Substitutions in a minibinder against an Agenet domain-containing protein

The starting design is a 76-residue helical minibinder that lays helices 2 and 3 across several strands and a loop of an Agenet domain-containing protein. Nothing here is measured: structures and binding outcomes alike are computational predictions.

Target, possibly one domain of the protein: MTGFEPDTELVSRLSLPSHVVVLVDGRWYRGWLIGREHEETGWTGTVQYEGDDGTERTERLPANRIALPESHRPTERAS

Starting design: RREIIRLAEEIERVESEEEYERIKNELFRLIQELYREARRAGASEAEMAEIDRLIGRTIRKIIRVEERLARRRRAQ

Computed backbone of the complex, before any changes:
């Protein structure tokens, strides 16, 4: 298996709300998992995160776009 | 909607972990339905932004209540 193998079962195991990182537009953002659904294609999670300009956004993302914060380093740690 | 607002008021007054979990699960379910309905109905960007802010405020409220209950758990 290659480097970043997302755990597609993670979304089904986390409590709500949970701190996650989400992949949007090729970047990882810190956010909150607030919902989940099991669909034919697999698990999806409903997440809310803060965009680059501080706007709050809510999106449904497939489980392979959602990970634990320890799996990926958000840029805000650099400051 | 009206149920989200009512439950959000109710969870602020919750003192038991059992009631907290029940109301929290209902709130998140209703929030997801509200978001999906607005997206499907083609809500304007301004309307979606209002919904996003409502969702954010509700999440932060739930997190504060959870922290309060967790502190009670540790303090016994």
């Amino acid at each position: 298996m290659t480097g970043f193998e997302p755990d597609t079962e993670l979304v089904s195991r986390l409590s709500l709300p949970s701190h996650v990182v989400v992949l949007v537009d090729g970047r990882w953002y810190r956010g909150w998992l607030i919902g989940r659904e099991h669909e034919e294609t697999g698990w999806t999670g409903t997440v809310q995160y803060e965009g680059d300009d501080g706007t709050e956004r809510t999106e449904r993302l497939p489980a392979n776009r959602i990970a634990l914060p320890e799996s990926h380093r958000p840029t805000e740690r650099a400051s | 909607r009206r149920e989200i607002i009512r439950l959000a008021e109710e969870i602020e007054r919750v003192e038991s972990e059992e009631e907290y979990e029940r109301i929290k699960n209902e709130l998140f379910r209703l929030i997801q339905e509200l978001y999906r309905e607005a997206r499907r109905a083609g809500a304007s960007e301004a309307e979606m932004a209002e919904i996003d802010r409502l969702i954010g405020r509700t999440i932060r409220k739930i997190i504060r209540v959870e922290e309060r209950l967790a502190r009670r758990r540790r303090a016994q």

On binder helix 2, K24 and F28 meet the target's L16 loop, Q32 lies against target G35 and T46, and Y35 reaches target T58. On helix 3, I59, I62 and I63 together cover a nonpolar target patch of P17, W32 and I34. Nearby, binder D52 hydrogen bonds to target T58, and binder R60 forms a salt bridge with target E56. Substitutions always refer to the binder, and each mutant is built on and compared with the reference, the best design so far.

1. N25R changes a helix 2 residue with no lasting target contact, and D52N neutralizes the aspartate lying along target E56, R57 and T58. The mutant performs about like the start in silico, and neither substitution is kept. Binder N52 loses the hydrogen bond to the target T58 backbone but keeps the other contacts, suggesting that the charge is dispensable.

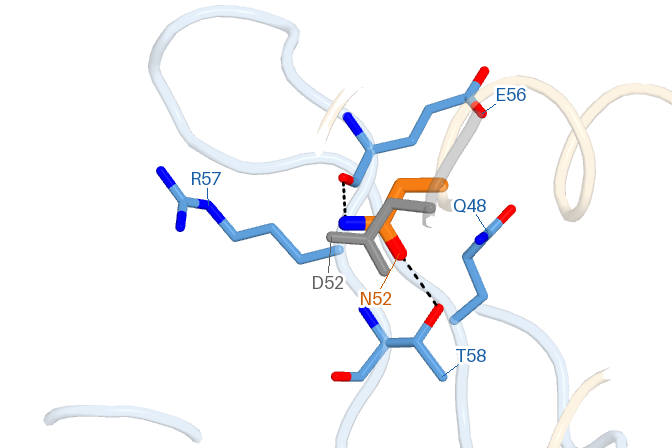
D52N beside target Q48, E56, R57 and T58, with the old side chain gray, the new one orange and target residues blue. The close-ups each come from a single predicted structure, whose polar contacts are dashed; the description keeps to bonds found in a majority of the models.

2. F28Y adds a hydroxyl to the ring against target L16, P17 and I34, Y35L replaces a hydrogen bond donor to the target T58 backbone, and V65A trims a residue outside the interface. Predicted binding is essentially unchanged, so the start remains the reference. Binder Y28 keeps the same partners and L35 touches target T58 without the bond, while binder K24 stops packing against target L16. Position 35 may need only nonpolar contact.

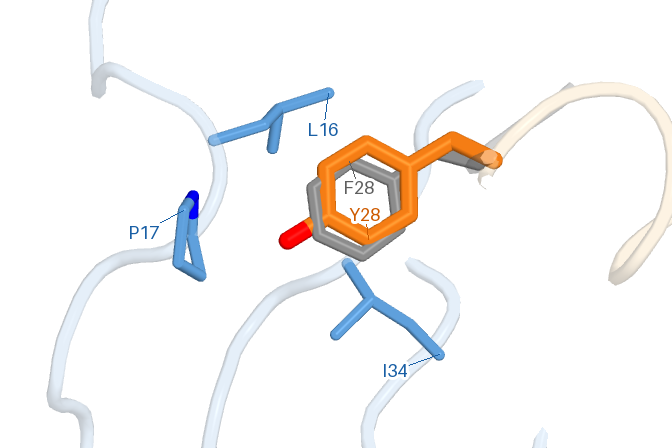
F28Y with target L16, P17 and I34.

3. D52S shortens the residue hydrogen bonded to target Q48 and T58, and I55Q puts an amide in place of the isoleucine resting on that threonine. By the model, this mutant is far less likely to bind, and it is dropped. No reliable bound arrangement emerges, so there are no new contacts to read. Disturbing two neighbors of target T58 together may be the cause.

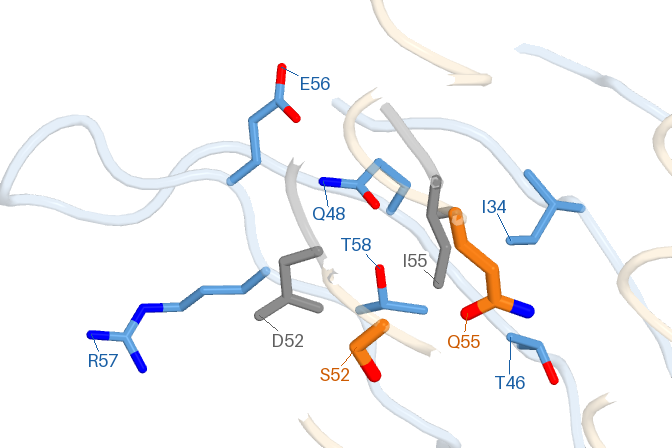
D52S and I55Q with target Q48, E56, R57 and T58.

4. F28L removes the ring against target L16, P17 and I34, and Q32M replaces the glutamine that touches target G35 and T46 and bonds to the target R36 backbone. The mutant is predicted to bind more tightly and becomes the reference. Binder L28 keeps only target L16, while M32 covers target I34, G35 and T46. Binder K24 and Y35 gain packing, and G56 and I59 lose touch with target Q48. A flexible nonpolar chain may suit the surface over a glycine, though neither substitution is tested alone.

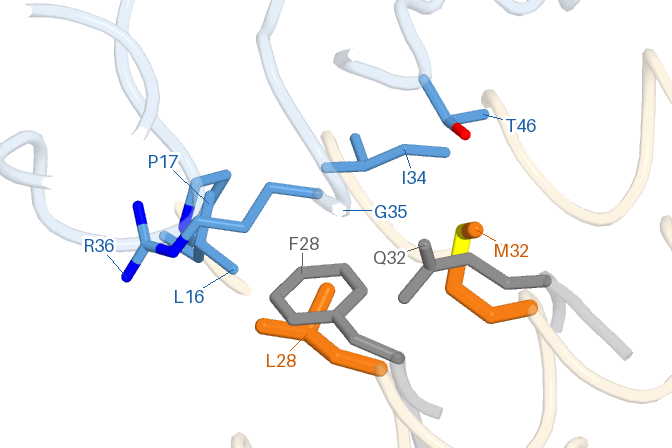
Q32M and F28L with target L16, P17, I34, G35 and T46.

5. R60P replaces the arginine paired with target E56, and I62V shortens the isoleucine on target P17. The pair underperforms in silico and is discarded. Binder V62 still reaches that proline, but P60 has no lasting partner. The lost salt bridge and a proline within helix 3 are both plausible costs.

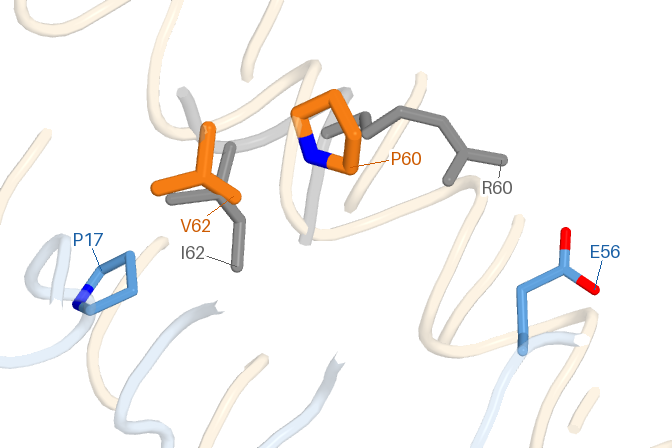
I62V and R60P with target P17 and E56.

6. D52N again alters the residue along target E56, R57 and T58, now with E66R at a position lacking a stable contact. This mutant is expected to be a stronger binder, and both substitutions carry forward. Binder N52 keeps its hydrogen bond to the target T58 side chain, binder I55 slips off that residue, and R66 grazes target P17 and W32. The even result of mutant 1 points toward E66R, but the backgrounds differ and such faint contacts explain little.

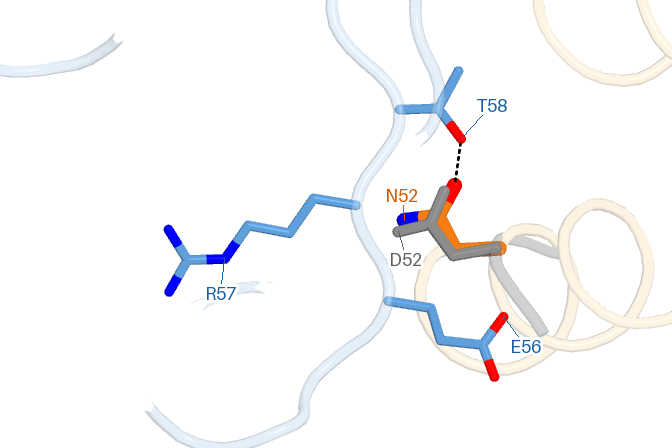
D52N with target E56, R57 and T58.

7. R53L replaces an arginine that just brushes target E56, and I63L reshapes the side chain on target P17 and W32. Binding is predicted to be weaker, so the reference stands. Binder L53 now rests against target E56, and L63 retains only target W32. Leucine may fit this patch less well than a beta-branched residue, and losing a positive charge near a glutamate could also hurt.

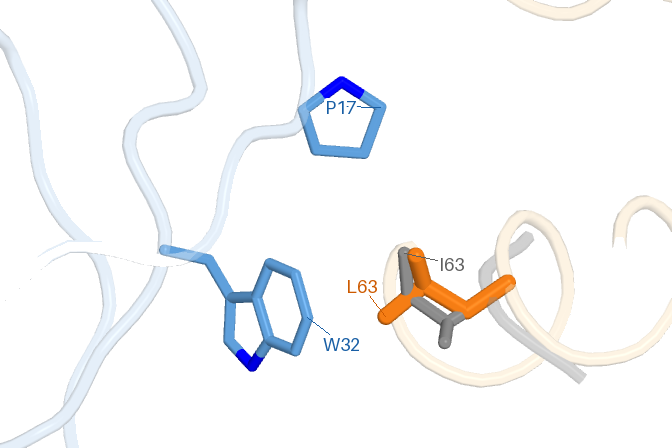
I63L with target P17 and W32.

8. L28Y enlarges the residue on target L16, R53K exchanges the cation near target E56, and I63T puts a hydroxyl in the position covering target P17 and W32. The mutant underperforms by a wide margin in silico and is set aside. The model cannot place it on the target with confidence. Since mutant 2 tolerates binder Y28, suspicion falls on a polar group at 63, although the combination may matter.

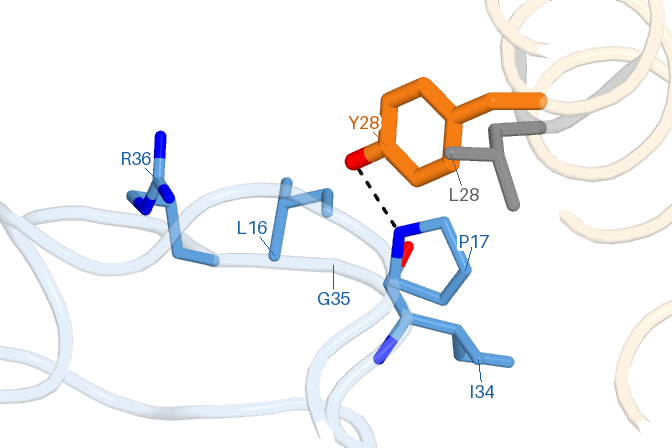
L28Y with target L16, P17 and I34.

9. R1M changes the binder's first residue, in a loop with no persistent target contact. By the model, the mutant is more likely to bind, and it becomes the reference. The methionine has no persistent contact either, so the interface does not explain the result.

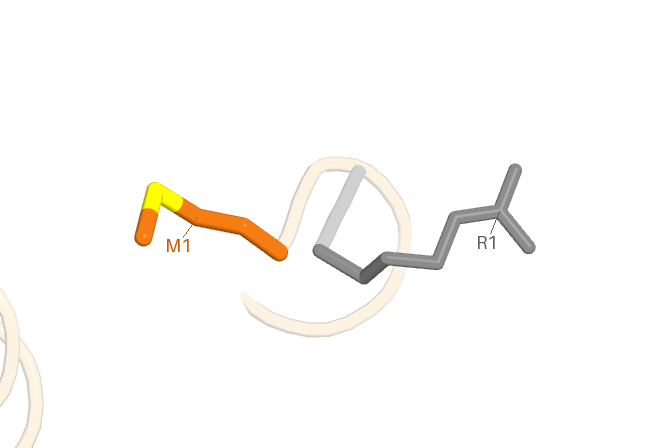
R1M, with no target residue close enough to draw.

10. Y35L replaces the tyrosine bonded to the target T58 backbone, while I59V and I63V each remove a carbon over target P17 and W32, with I59 also touching target I34. The mutant outperforms the reference in silico and takes its place. Both valines leave target P17 but stay on W32, and binder L35 rests on target T58. Binder L28 takes over target I34 from M32, and binder R39 meets target R60 despite their like charges. Smaller nonpolar side chains may let the helices settle differently, but the credit belongs to the set.

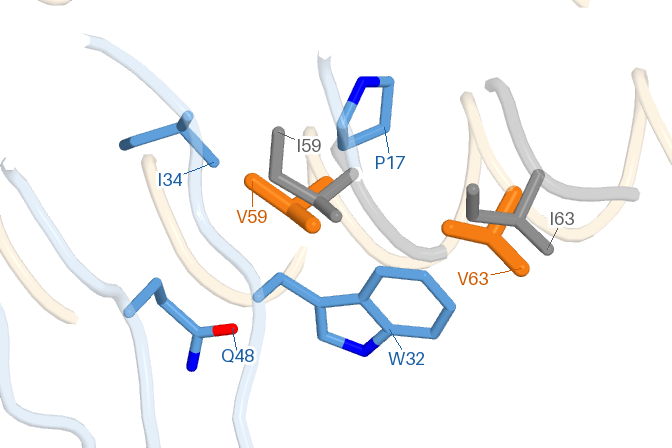
I59V and I63V with target P17, W32, I34 and Q48.

11. R53K, now alone, replaces the arginine at the fringe of target E56. Predicted binding holds level, and the arginine stays. Lysine makes the same marginal contact with the same charge, which argues against it as the main cause in mutant 8.

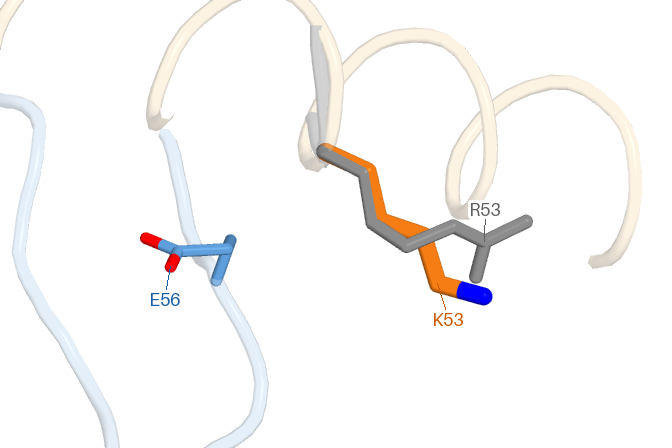
R53K with target E56.

12. V59L enlarges the residue on target W32 and I34, and I62R puts a charge in place of the isoleucine on target P17. A weaker binder is expected, and neither substitution is kept. Binder L59 adds target Q48 and N52 gains backbone hydrogen bonds. Binder R62 still touches target P17, but R66 loses the hydrogen bond it makes to that proline's backbone in the reference. A second arginine may crowd or repel R66.

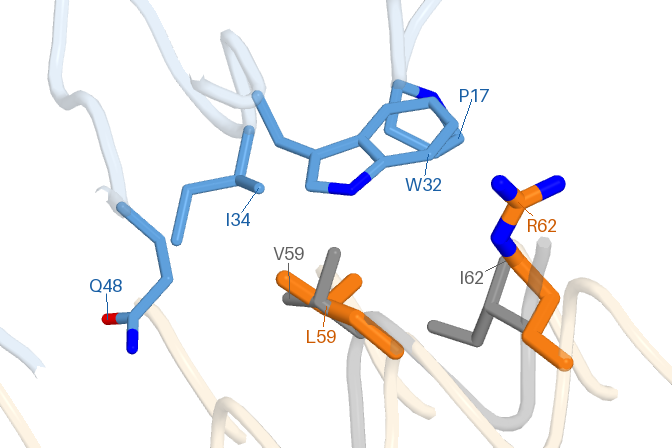
V59L and I62R with target P17, W32, I34 and Q48.

13. I31V trims a residue skimming target I34, V63S makes the contact with target W32 polar, and R66M removes the donor to the target P17 backbone. The mutant is predicted to bind more weakly and is dropped. Binder S63 still touches the tryptophan, M66 has no lasting contact, and L28 leaves target I34. Poorer cover of the ring and the missing hydrogen bond are likely contributors.

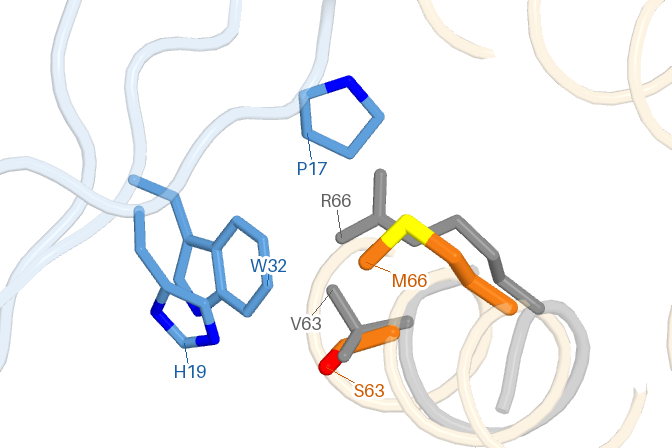
V63S and R66M with target P17, H19 and W32.

14. M32Q and V59I restore two starting residues, the first over target G35 and T46, the second over target W32 and I34. The model finds this mutant about as likely to bind, and the reference is unchanged. Binder Q32 hydrogen bonds to target T46, perhaps offsetting lost packing on target G35, and I59 keeps the valine's partners. Methionine thus seems optional at 32.

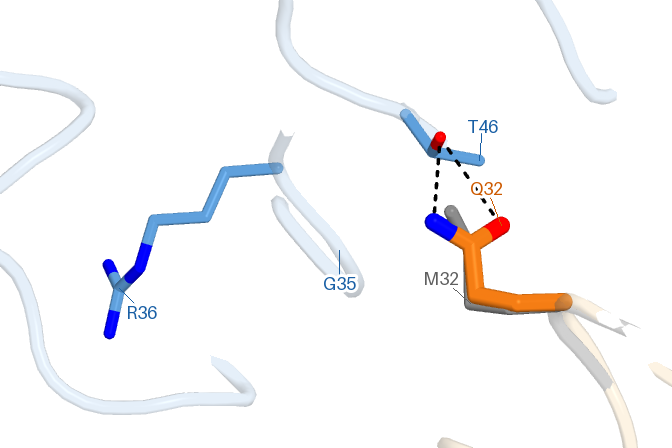
M32Q with target G35, R36 and T46.

15. R39K alters the helix 2 arginine lying against target R60. In silico it is a tie, and the substitution is not adopted. The lysine loses the packing but remains near the like charge, so that packing probably contributes little.

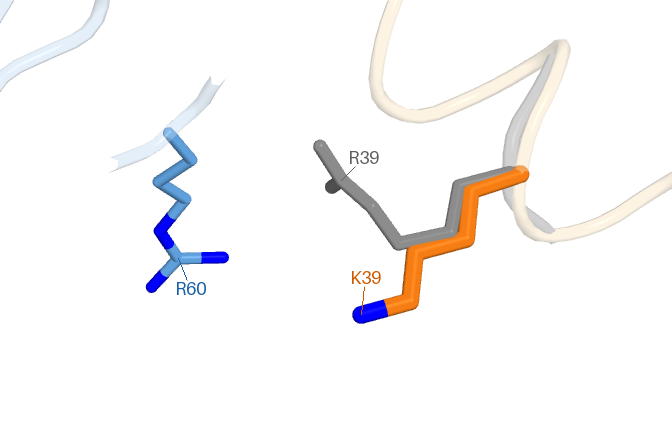
R39K with target R60.

16. L28M changes the residue on target L16 and I34, M32W puts a bulky ring over target G35 and T46, and R39E reverses the charge beside target R60. This mutant is expected to be a much weaker binder and is discarded. Yet binder E39 forms a salt bridge with target R60, M28 adds target P17, and the new tryptophan adds target E37. These contacts do not explain the loss. Binder V59 shifts from target I34 to P17, hinting that added bulk displaces the helices.

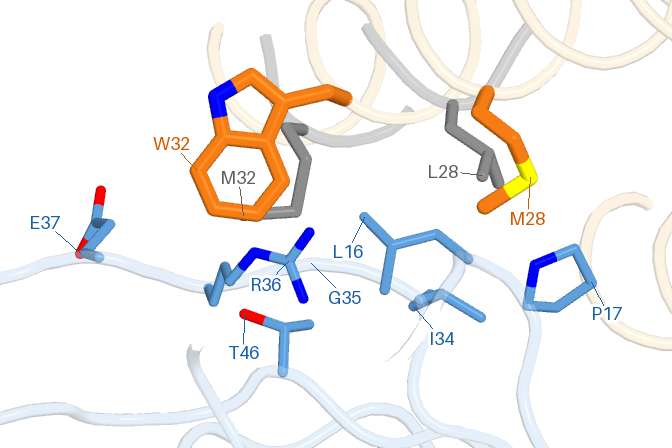
M32W and L28M with target L16, P17, I34, G35, E37 and T46.

The best design is mutant 10, which carries R1M, F28L, Q32M, Y35L, D52N, I59V, I63V and E66R. It is predicted to bind far more tightly than the start, through a confidently modelled interface.

Final design: MREIIRLAEEIERVESEEEYERIKNELLRLIMELLREARRAGASEAEMAEINRLIGRTVRKIVRVRERLARRRRAQ

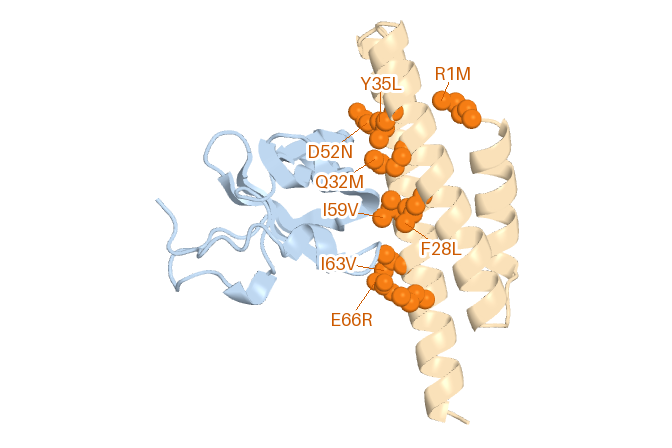
The final complex, with the target pale blue, the binder pale orange and side chains that differ from the start as orange spheres.

Against this target, the predictions favor a compact nonpolar center. On binder helix 3, that means valine or isoleucine at 59 and 63 over the target's W32 and I34 patch, and isoleucine at 62 on target P17. On helix 2, leucines suffice at 28 and 35, facing target L16 and T58, and methionine or glutamine serves at 32 over target T46.

Around this center, the favored design makes polar contacts: binder K24 and R66 to the target loop's backbone, binder N52 to target T58, and binder R36 and R60 to target E37 and E56, respectively. Binder K24 and R36 are never varied, and either arginine or lysine fits at 39 and 53.

The predictions disfavor binders with serine, threonine or leucine at 63, proline at 60, arginine at 62, tryptophan at 32, or D52S with I55Q. Each caution comes from combined substitutions, so the blame on any one residue remains an inference.